# A helical minibinder against ribosomal protein uS4

A tryptophan in a loop near the C terminus is the landmark of this site on the small ribosomal subunit protein uS4. An isoleucine and a tyrosine lie nearby, and the surrounding surface is rich in arginine and lysine. The starting binder was an acidic, helical protein of 86 residues.

Target sequence: MRRFKKKYQKPKKPWEKARIEEEKKLMKEYGLRRKKEIWRAEAILRKYRRMARELNARMDKEKEKILIQKLIRLGILNNGATLDDVLELSVKDILNRRLQTIVYKKGLANTIKQARQLIVHGHVYIKGRKVIWPSYLVPREEEDKIEVKLKVK

Starting binder: QDFDEDQFDELMLELQIIVDDEMFWFIAEKVFELMEDGEISFDDFIEMLKRRFPDKLTEEVMEILDELEENFRAYEEEEEEEEEEQ

Here is the predicted structure of the unmutated complex.
Amino acid sequence: MRRFKKKYQKPKKPWEKARIEEEKKLMKEYGLRRKKEIWRAEAILRKYRRMARELNARMDKEKEKILIQKLIRLGILNNGATLDDVLELSVKDILNRRLQTIVYKKGLANTIKQARQLIVHGHVYIKGRKVIWPSYLVPREEEDKIEVKLKVK
Amino acid sequence: QDFDEDQFDELMLELQIIVDDEMFWFIAEKVFELMEDGEISFDDFIEMLKRRFPDKLTEEVMEILDELEENFRAYEEEEEEEEEEQ
């Protein structure tokens, strides 16, 4: 199988460089290790935007309520949100709900990188259950149930 | 050969998006038992899922679980190598 490197992949255009720099800033701000963590958040966002557009077109109020309530529960949307608010979401709205982000923002870790290390090394618990993956999307009800348990030795 | 923490993180997020909360935490709890205790096999884990959530093991969910098994199997191989070295 031949590995295929894109031949037109030439970072000679300013807008391409600006995109690369924006991704680097996001990775630093949210303590991400790979660009695909950004792309995965973007994919989640595209999925919800597609659902919102389809629900708008069909005027399916029951499924609309289910989608909106899920996003409110995850803390991605606020109470009283509508399908139009889903269309205005950004990748940061997803990244802000990562367990890594929440652990850092609540002061349970001193740096965003430390927050990731605490999670991966098994020091973070939610409702008494250990969670070792940083990308877990924290529902609103679980924010106050996050504990960091450091083994002194 | 190494446990792929990035793949594990990715797969668990994918599961969180596509399964309900109850099923998700059941999966997460059992995956921990596979990783730390080794008292259940991956086949046992799948059987527990089929018994507990018989209509929710979609093809998409099973693909993710198969990737988790492959990642978990690489973890077991690394653990065995460490024991042999000591």

None of these binders was made or tested, so all structures and binding effects are computed predictions.

At the outset, the binder's helix 1 ran past the target's R40 and I44 and along the loop from W133 to L137, while helix 2 covered the stretch from R129 to Y136. Each trial was built on, and compared with, the best design so far, called the baseline.

## Around the target's tryptophan loop

Trial 1 examined F8->Y/F32->Y. The binder's F8 had packed on the target's I132 and W133, and F32 on K130. Predicted binding was essentially unaffected. Y8 kept the same partners, Y32 only grazed K130, and the binder's E36 lost its salt bridge to that lysine. The added hydroxyls apparently offered no net benefit.

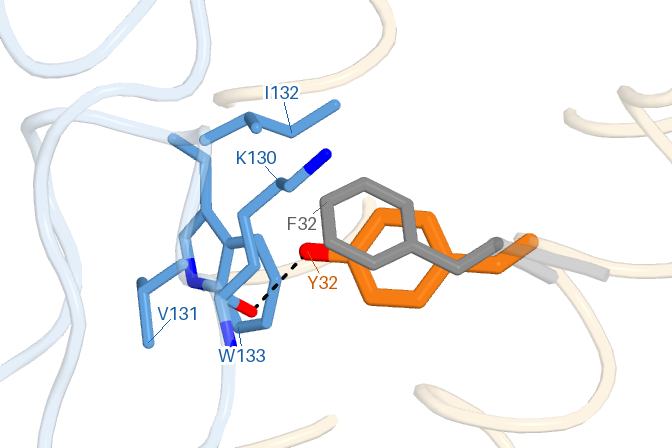
F32->Y beside the target's K130, V131, I132 and W133, with the old side chain gray, the new one orange and target residues blue. Only one of the repeated predictions is pictured each time, with dashes for its possible hydrogen bonds; the text counts only contacts that most of the models share.

Trial 2 introduced D9->W/F32->D. The binder's D9 had packed against the target's W133, P134 and S135 and hydrogen-bonded to both the side chain and backbone of S135; F32 had rested on K130. Predicted binding deteriorated sharply, and no reliable binding mode emerged. Tryptophan probably could not replace a small hydrogen-bond acceptor, although the new charge at position 32 may also have hurt.

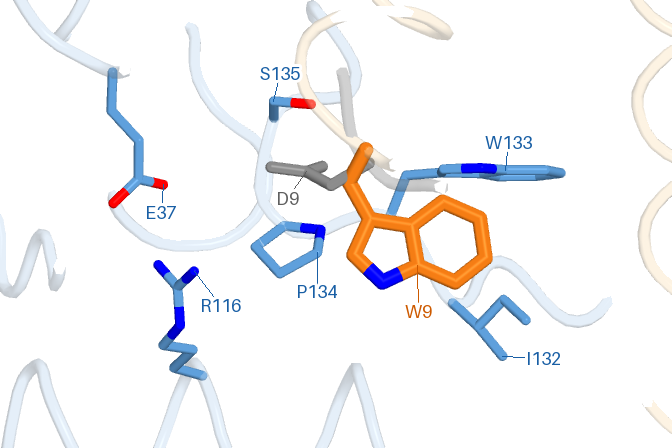
D9->W with the target's E37, R116 and I132 through S135.

In trial 3, E10->A/Q16->E changed the binder's E10, salt-bridged to the target's R40, and Q16, which lay on Y136 and L137 and hydrogen-bonded to the L137 backbone. The target was predicted to find this a much looser partner. A10 still touched R40 but could not pair with its charge. E16 kept the glutamine's contacts and added a backbone hydrogen bond to the target's K70, while the binder's I17 left K47. The lost salt bridge and a charge placed against nonpolar side chains were both plausible costs.

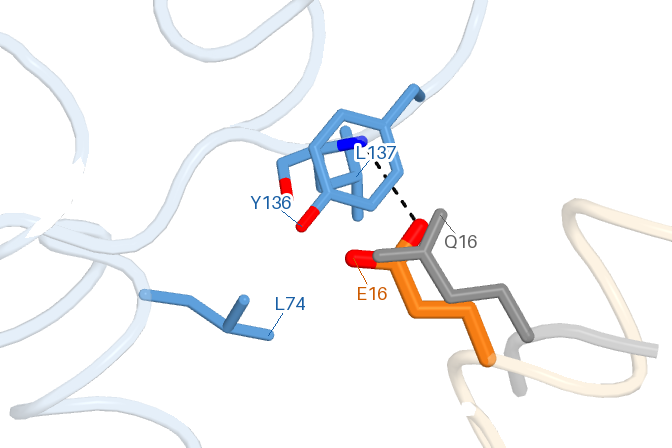
Q16->E with the target's L74, Y136 and L137.

Trial 4 made F32->I/E82->L. The binder's F32 had leaned on the target's K130, whereas E82, in helix 4, had no lasting contact. The modelled interaction was strengthened, and this became the baseline. I32 packed on the target's I132, a natural match between branched hydrocarbons, while L82 stayed off the target. That made position 32 the easier explanation, though neither mutation was tried alone.

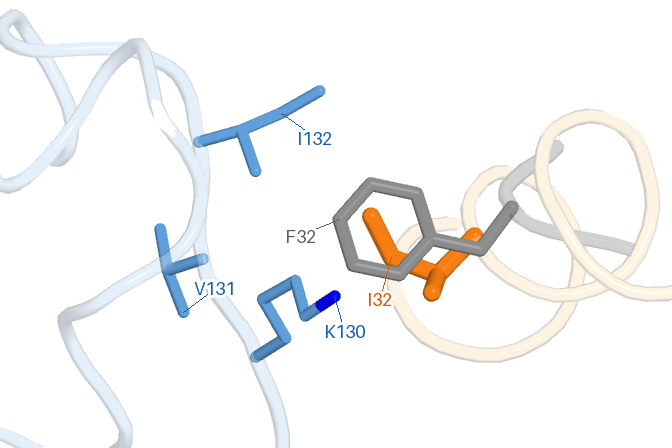
F32->I with the target's K130, V131 and I132.

Trial 5 examined A28->M/M35->R in the binder's helix 2, where A28 had touched the target's W133 and M35 had packed on I132. Predicted binding was enhanced, and both mutations were carried forward. M28 reached Y136 as well as W133, while R35 only brushed I132. A long, flexible methionine spanning the aromatic rings may have outweighed the lighter contact at position 35.

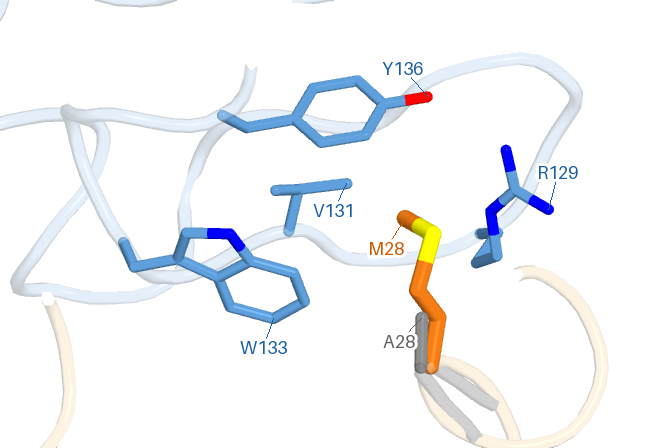
A28->M with the target's R129, V131, W133 and Y136.

## Helix 1 and its surroundings

Trial 6 combined E5->K/Q16->E. In the baseline, the binder's E5 packed on the target's V120, and Q16 still held Y136 and L137. Computed binding deteriorated severely, leaving no trustworthy model of the complex. Glutamate at 16 had now featured in a large loss with two different partners, casting suspicion on it, although a lysine facing this basic surface could also have been repelled.

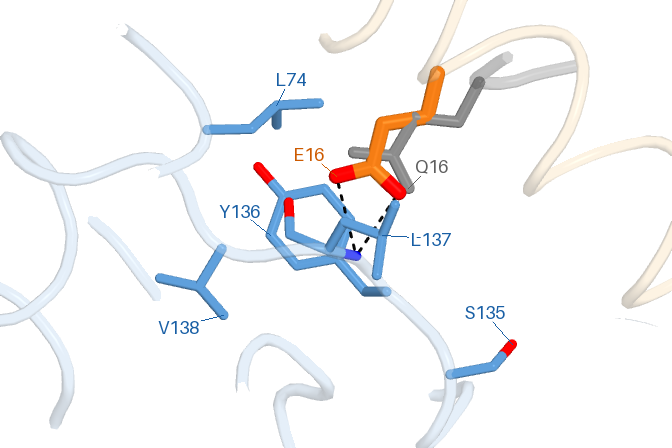
Q16->E with the target's L74 and S135 through V138.

Trial 7 made D9->G/I32->Q. The binder's D9, besides gripping the target's S135, now formed a salt bridge with R40, and I32 packed on K130 and I132. The resulting binder was predicted to be a looser partner. G9 made only glancing contact with W133 and S135, and Q32 with R129 and K130. The hydrogen bonds and the hydrophobic packing vanished together, so either loss could have mattered, as could glycine's tendency to loosen a helix.

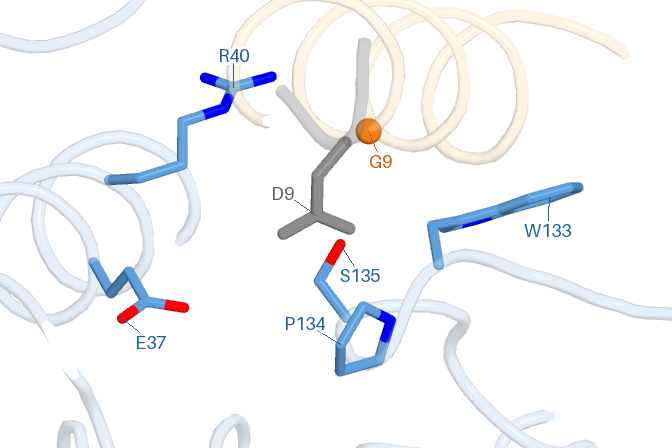
D9->G with the target's E37, R40, W133, P134 and S135.

Trial 8, E63->D/E67->R, altered helix 4 residues of the binder that had no persistent target contact. The predicted interaction was preserved. Neither replacement engaged the target, which probably explains why even a charge reversal was tolerated. The baseline stayed as it was.

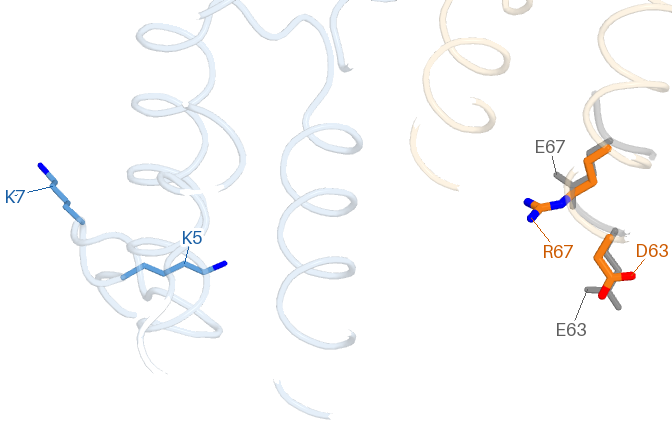
E63->D/E67->R with the target's K5 and K7.

Trial 9 examined D9->L/I18->E. The binder's D9 had been bonded to the target's S135 and R40, while I18 had only skimmed K47 and K70. Predicted binding was greatly diminished, and the binder could not be placed with confidence. Leucine is close to aspartate in size but its side chain cannot hydrogen-bond. Together with the tryptophan and glycine variants, this suggested that position 9 needed its polar group, though each came with a second mutation.

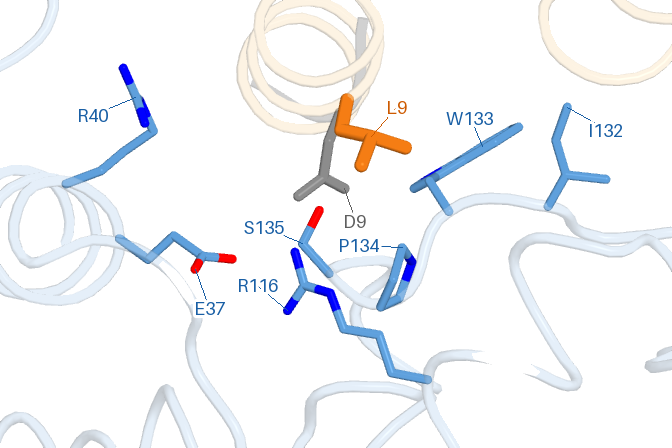
D9->L with the target's E37, R40, R116 and I132 through S135.

Trial 10 introduced E14->I/M28->L. The binder's E14 had no stable partner, and M28 spanned the target's W133 and Y136. Modelled binding deteriorated markedly. I14 found the target's F4, but L28 reached only W133, and the binder's D9 lost its backbone-mediated hydrogen bonds with S135. Leucine, like the original alanine, seemed unable to span both rings, though the mutation at 14 may have shared in disturbing helix 1.

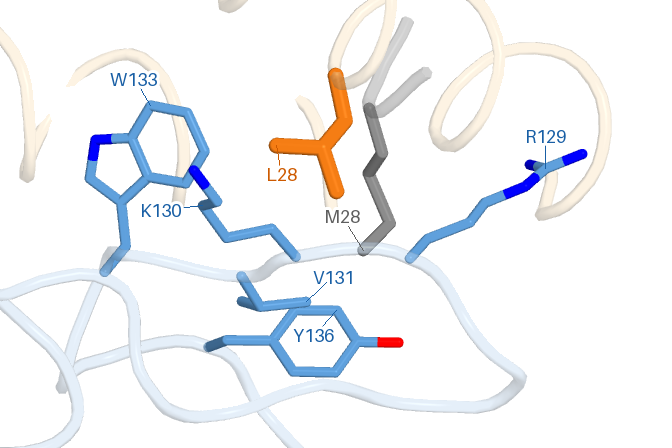
M28->L with the target's R129, K130, V131, W133 and Y136.

## The arginines at the rim

In trial 11, E5->I/D21->E replaced the binder's E5, resting on the target's V120, and D21, packed against and salt-bridged to R73. The target was expected to find this an essentially unchanged partner. I5 lightly touched V120 and I132. E21 kept the salt bridge but lay near the target's acidic E141 and E142, so its extra reach seemed to buy nothing.

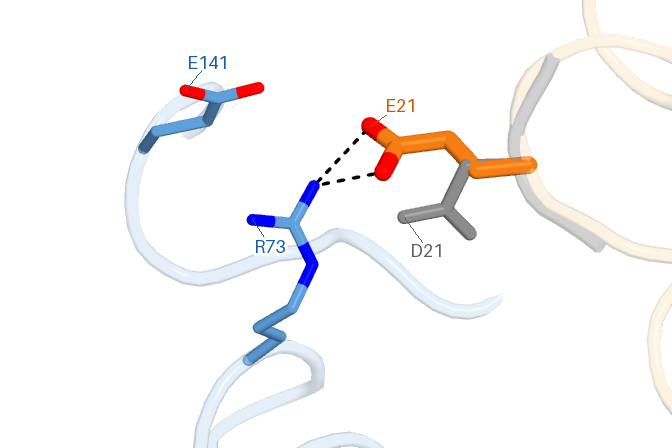
D21->E with the target's R73 and E141.

Trial 12 made D6->G/E10->L. The binder's D6 had formed a salt bridge with the target's R34, and E10 had packed on R40. The computed interaction was weakened. G6 scarcely reached R34, while L10 still lay against R40. Removing both acids from a basic patch, and putting glycine in a helix, were reasonable explanations that this pair could not separate.

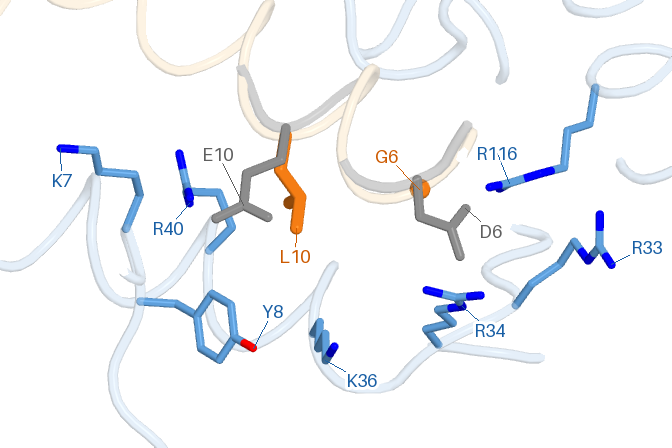
D6->G/E10->L with the target's K7, Y8, R33, R34, K36, R40 and R116.

Trial 13 examined D6->L/D21->E, at the binder aspartates paired with the target's R34 and R73. Predicted binding was largely unaffected. L6 packed on R34 and E37 and made a backbone hydrogen bond to R40, while E21 retained R73. The charge at 6 therefore looked dispensable, perhaps because leucine, unlike glycine, supplied packing and supported the helix.

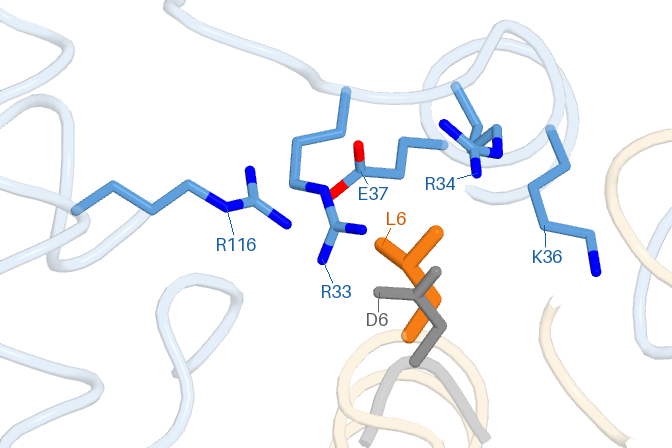
D6->L with the target's R33, R34, K36, E37 and R116.

## The hydrophobic patches and their borders

Trial 14 introduced F8->Q/W25->D. The binder's F8 had packed on the target's I132 and W133, and W25 on R129. Predicted binding improved, making this the baseline. Q8 hydrogen-bonded to W133, and the binder's V31 and I32 now packed on that tryptophan too. D25 merely sat near the target's like-charged E142. The likelier source of the gain was the rearrangement around W133, where a slimmer residue at 8 may have let helix 2 close in, but the mutations were not separated.

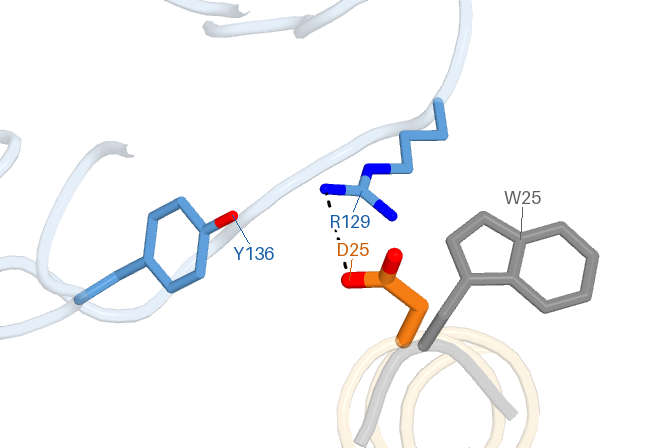
W25->D with the target's R129 and Y136.

Trial 15 made L13->F/I17->V. The binder's L13 had nestled among the target's I44, S135 and L137, and I17 had packed on I44 and Y48, its backbone bonded to K70. This binder was predicted to be a looser partner. F13 kept the leucine's neighbors and added the target's R40, A41 and I94, while V17 lost Y48. The ring may have crowded its pocket, or the valine may have fallen short; touching more residues did not ensure a better fit.

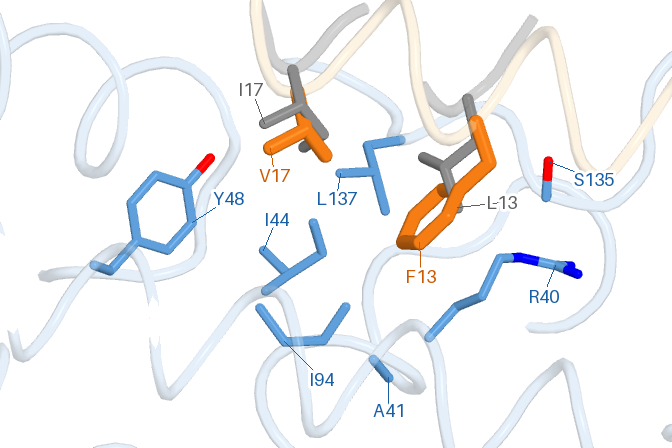
L13->F/I17->V with the target's R40, A41, I44, Y48, I94, S135 and L137.

Trial 16, D21->E/D25->L, changed the binder's partner for the target's R73 and the aspartate lying near E142. The modelled interaction was preserved. E21 again held R73 while approaching E141 and E142, and L25 only brushed R129. Position 25 thus seemed to have little need for its charge.

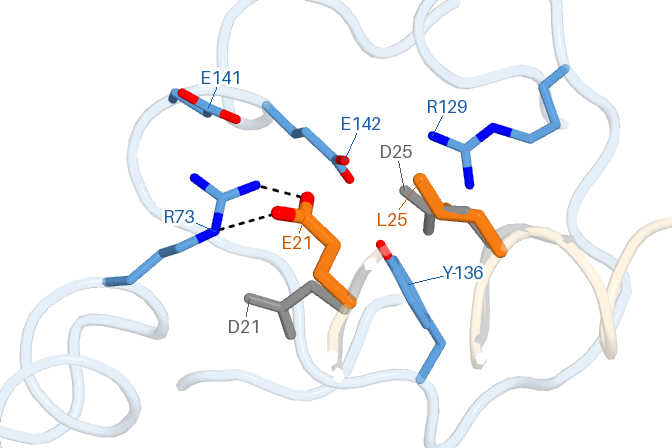
D21->E/D25->L with the target's R73, R129, Y136, E141 and E142.

## The outer salt bridges

Trial 17 examined E14->P/E60->Y. In this baseline, the binder's E14 formed a salt bridge with the target's R40, and E60 with K47. Predicted binding was strongly diminished. P14 only grazed R40, Y60 had no steady partner, and the binder shifted, losing the packing of its D21 on the target's R73 and its R35 on I132. Proline lacks the amide hydrogen a helix needs, so distortion of helix 1 was a likely cause.

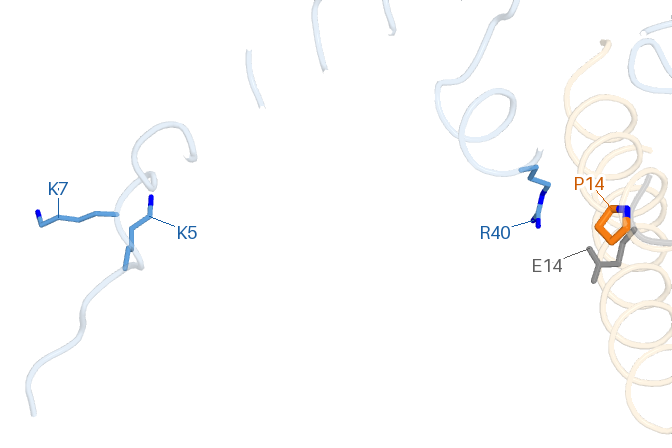
E14->P with the target's K5, K7 and R40.

Trial 18 introduced D21->A/E60->V, replacing the binder acids paired with the target's R73 and K47. Predicted binding remained comparable. A21 hardly touched R73 and V60 made no lasting contact. These salt bridges apparently contributed little, as is common for exposed ion pairs, which pointed further toward the proline in the preceding trial.

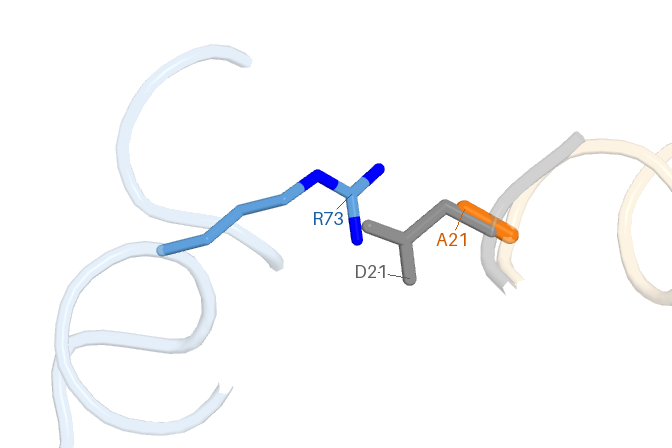
D21->A with the target's R73.

## The interface as a whole

The best design came from trial 14 and carried F8->Q/W25->D/A28->M/F32->I/M35->R/E82->L. It was predicted to bind far better than the starting binder, with a confidently modelled interface.

Final binder: QDFDEDQQDELMLELQIIVDDEMFDFIMEKVIELREDGEISFDDFIEMLKRRFPDKLTEEVMEILDELEENFRAYEEEEEELEEEQ

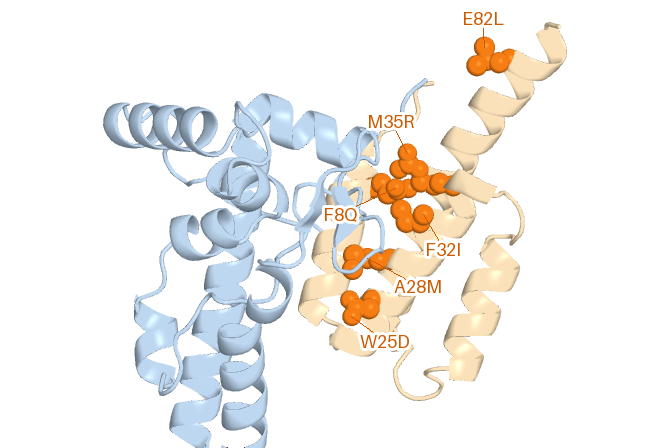
The final complex, with the target pale blue, the binder pale orange and side chains that differ from the start as orange spheres.

Since mutations always came in pairs, the preferences at single positions remain inferences. The predictions favored a binder that surrounded the target's W133: methionine at 28 reaching across to Y136, a branched hydrophobic residue at 32 against I132, and glutamine at 8 offering a hydrogen bond. Along the binder's helix 1, they favored aspartate at 9 for the target's S135, neutral glutamine at 16 for the L137 backbone, and leucine at 13 with isoleucine at 17 over I44. Glutamates at 10 and 14, near the target's R40, also looked worth keeping.

The binder's edges were more forgiving: positions 21, 25, 60, 63 and 67 accepted changes of charge or size, and 5 and 6 accepted aliphatic residues. The predictions argued against glycine or proline in helix 1, loss of the polar group at 9, an acid at 16, and a shorter or polar substitute at 28 or 32. Basic as the target is, they favored close packing and hydrogen bonds along its tryptophan loop over the outlying salt bridges to R73 and K47.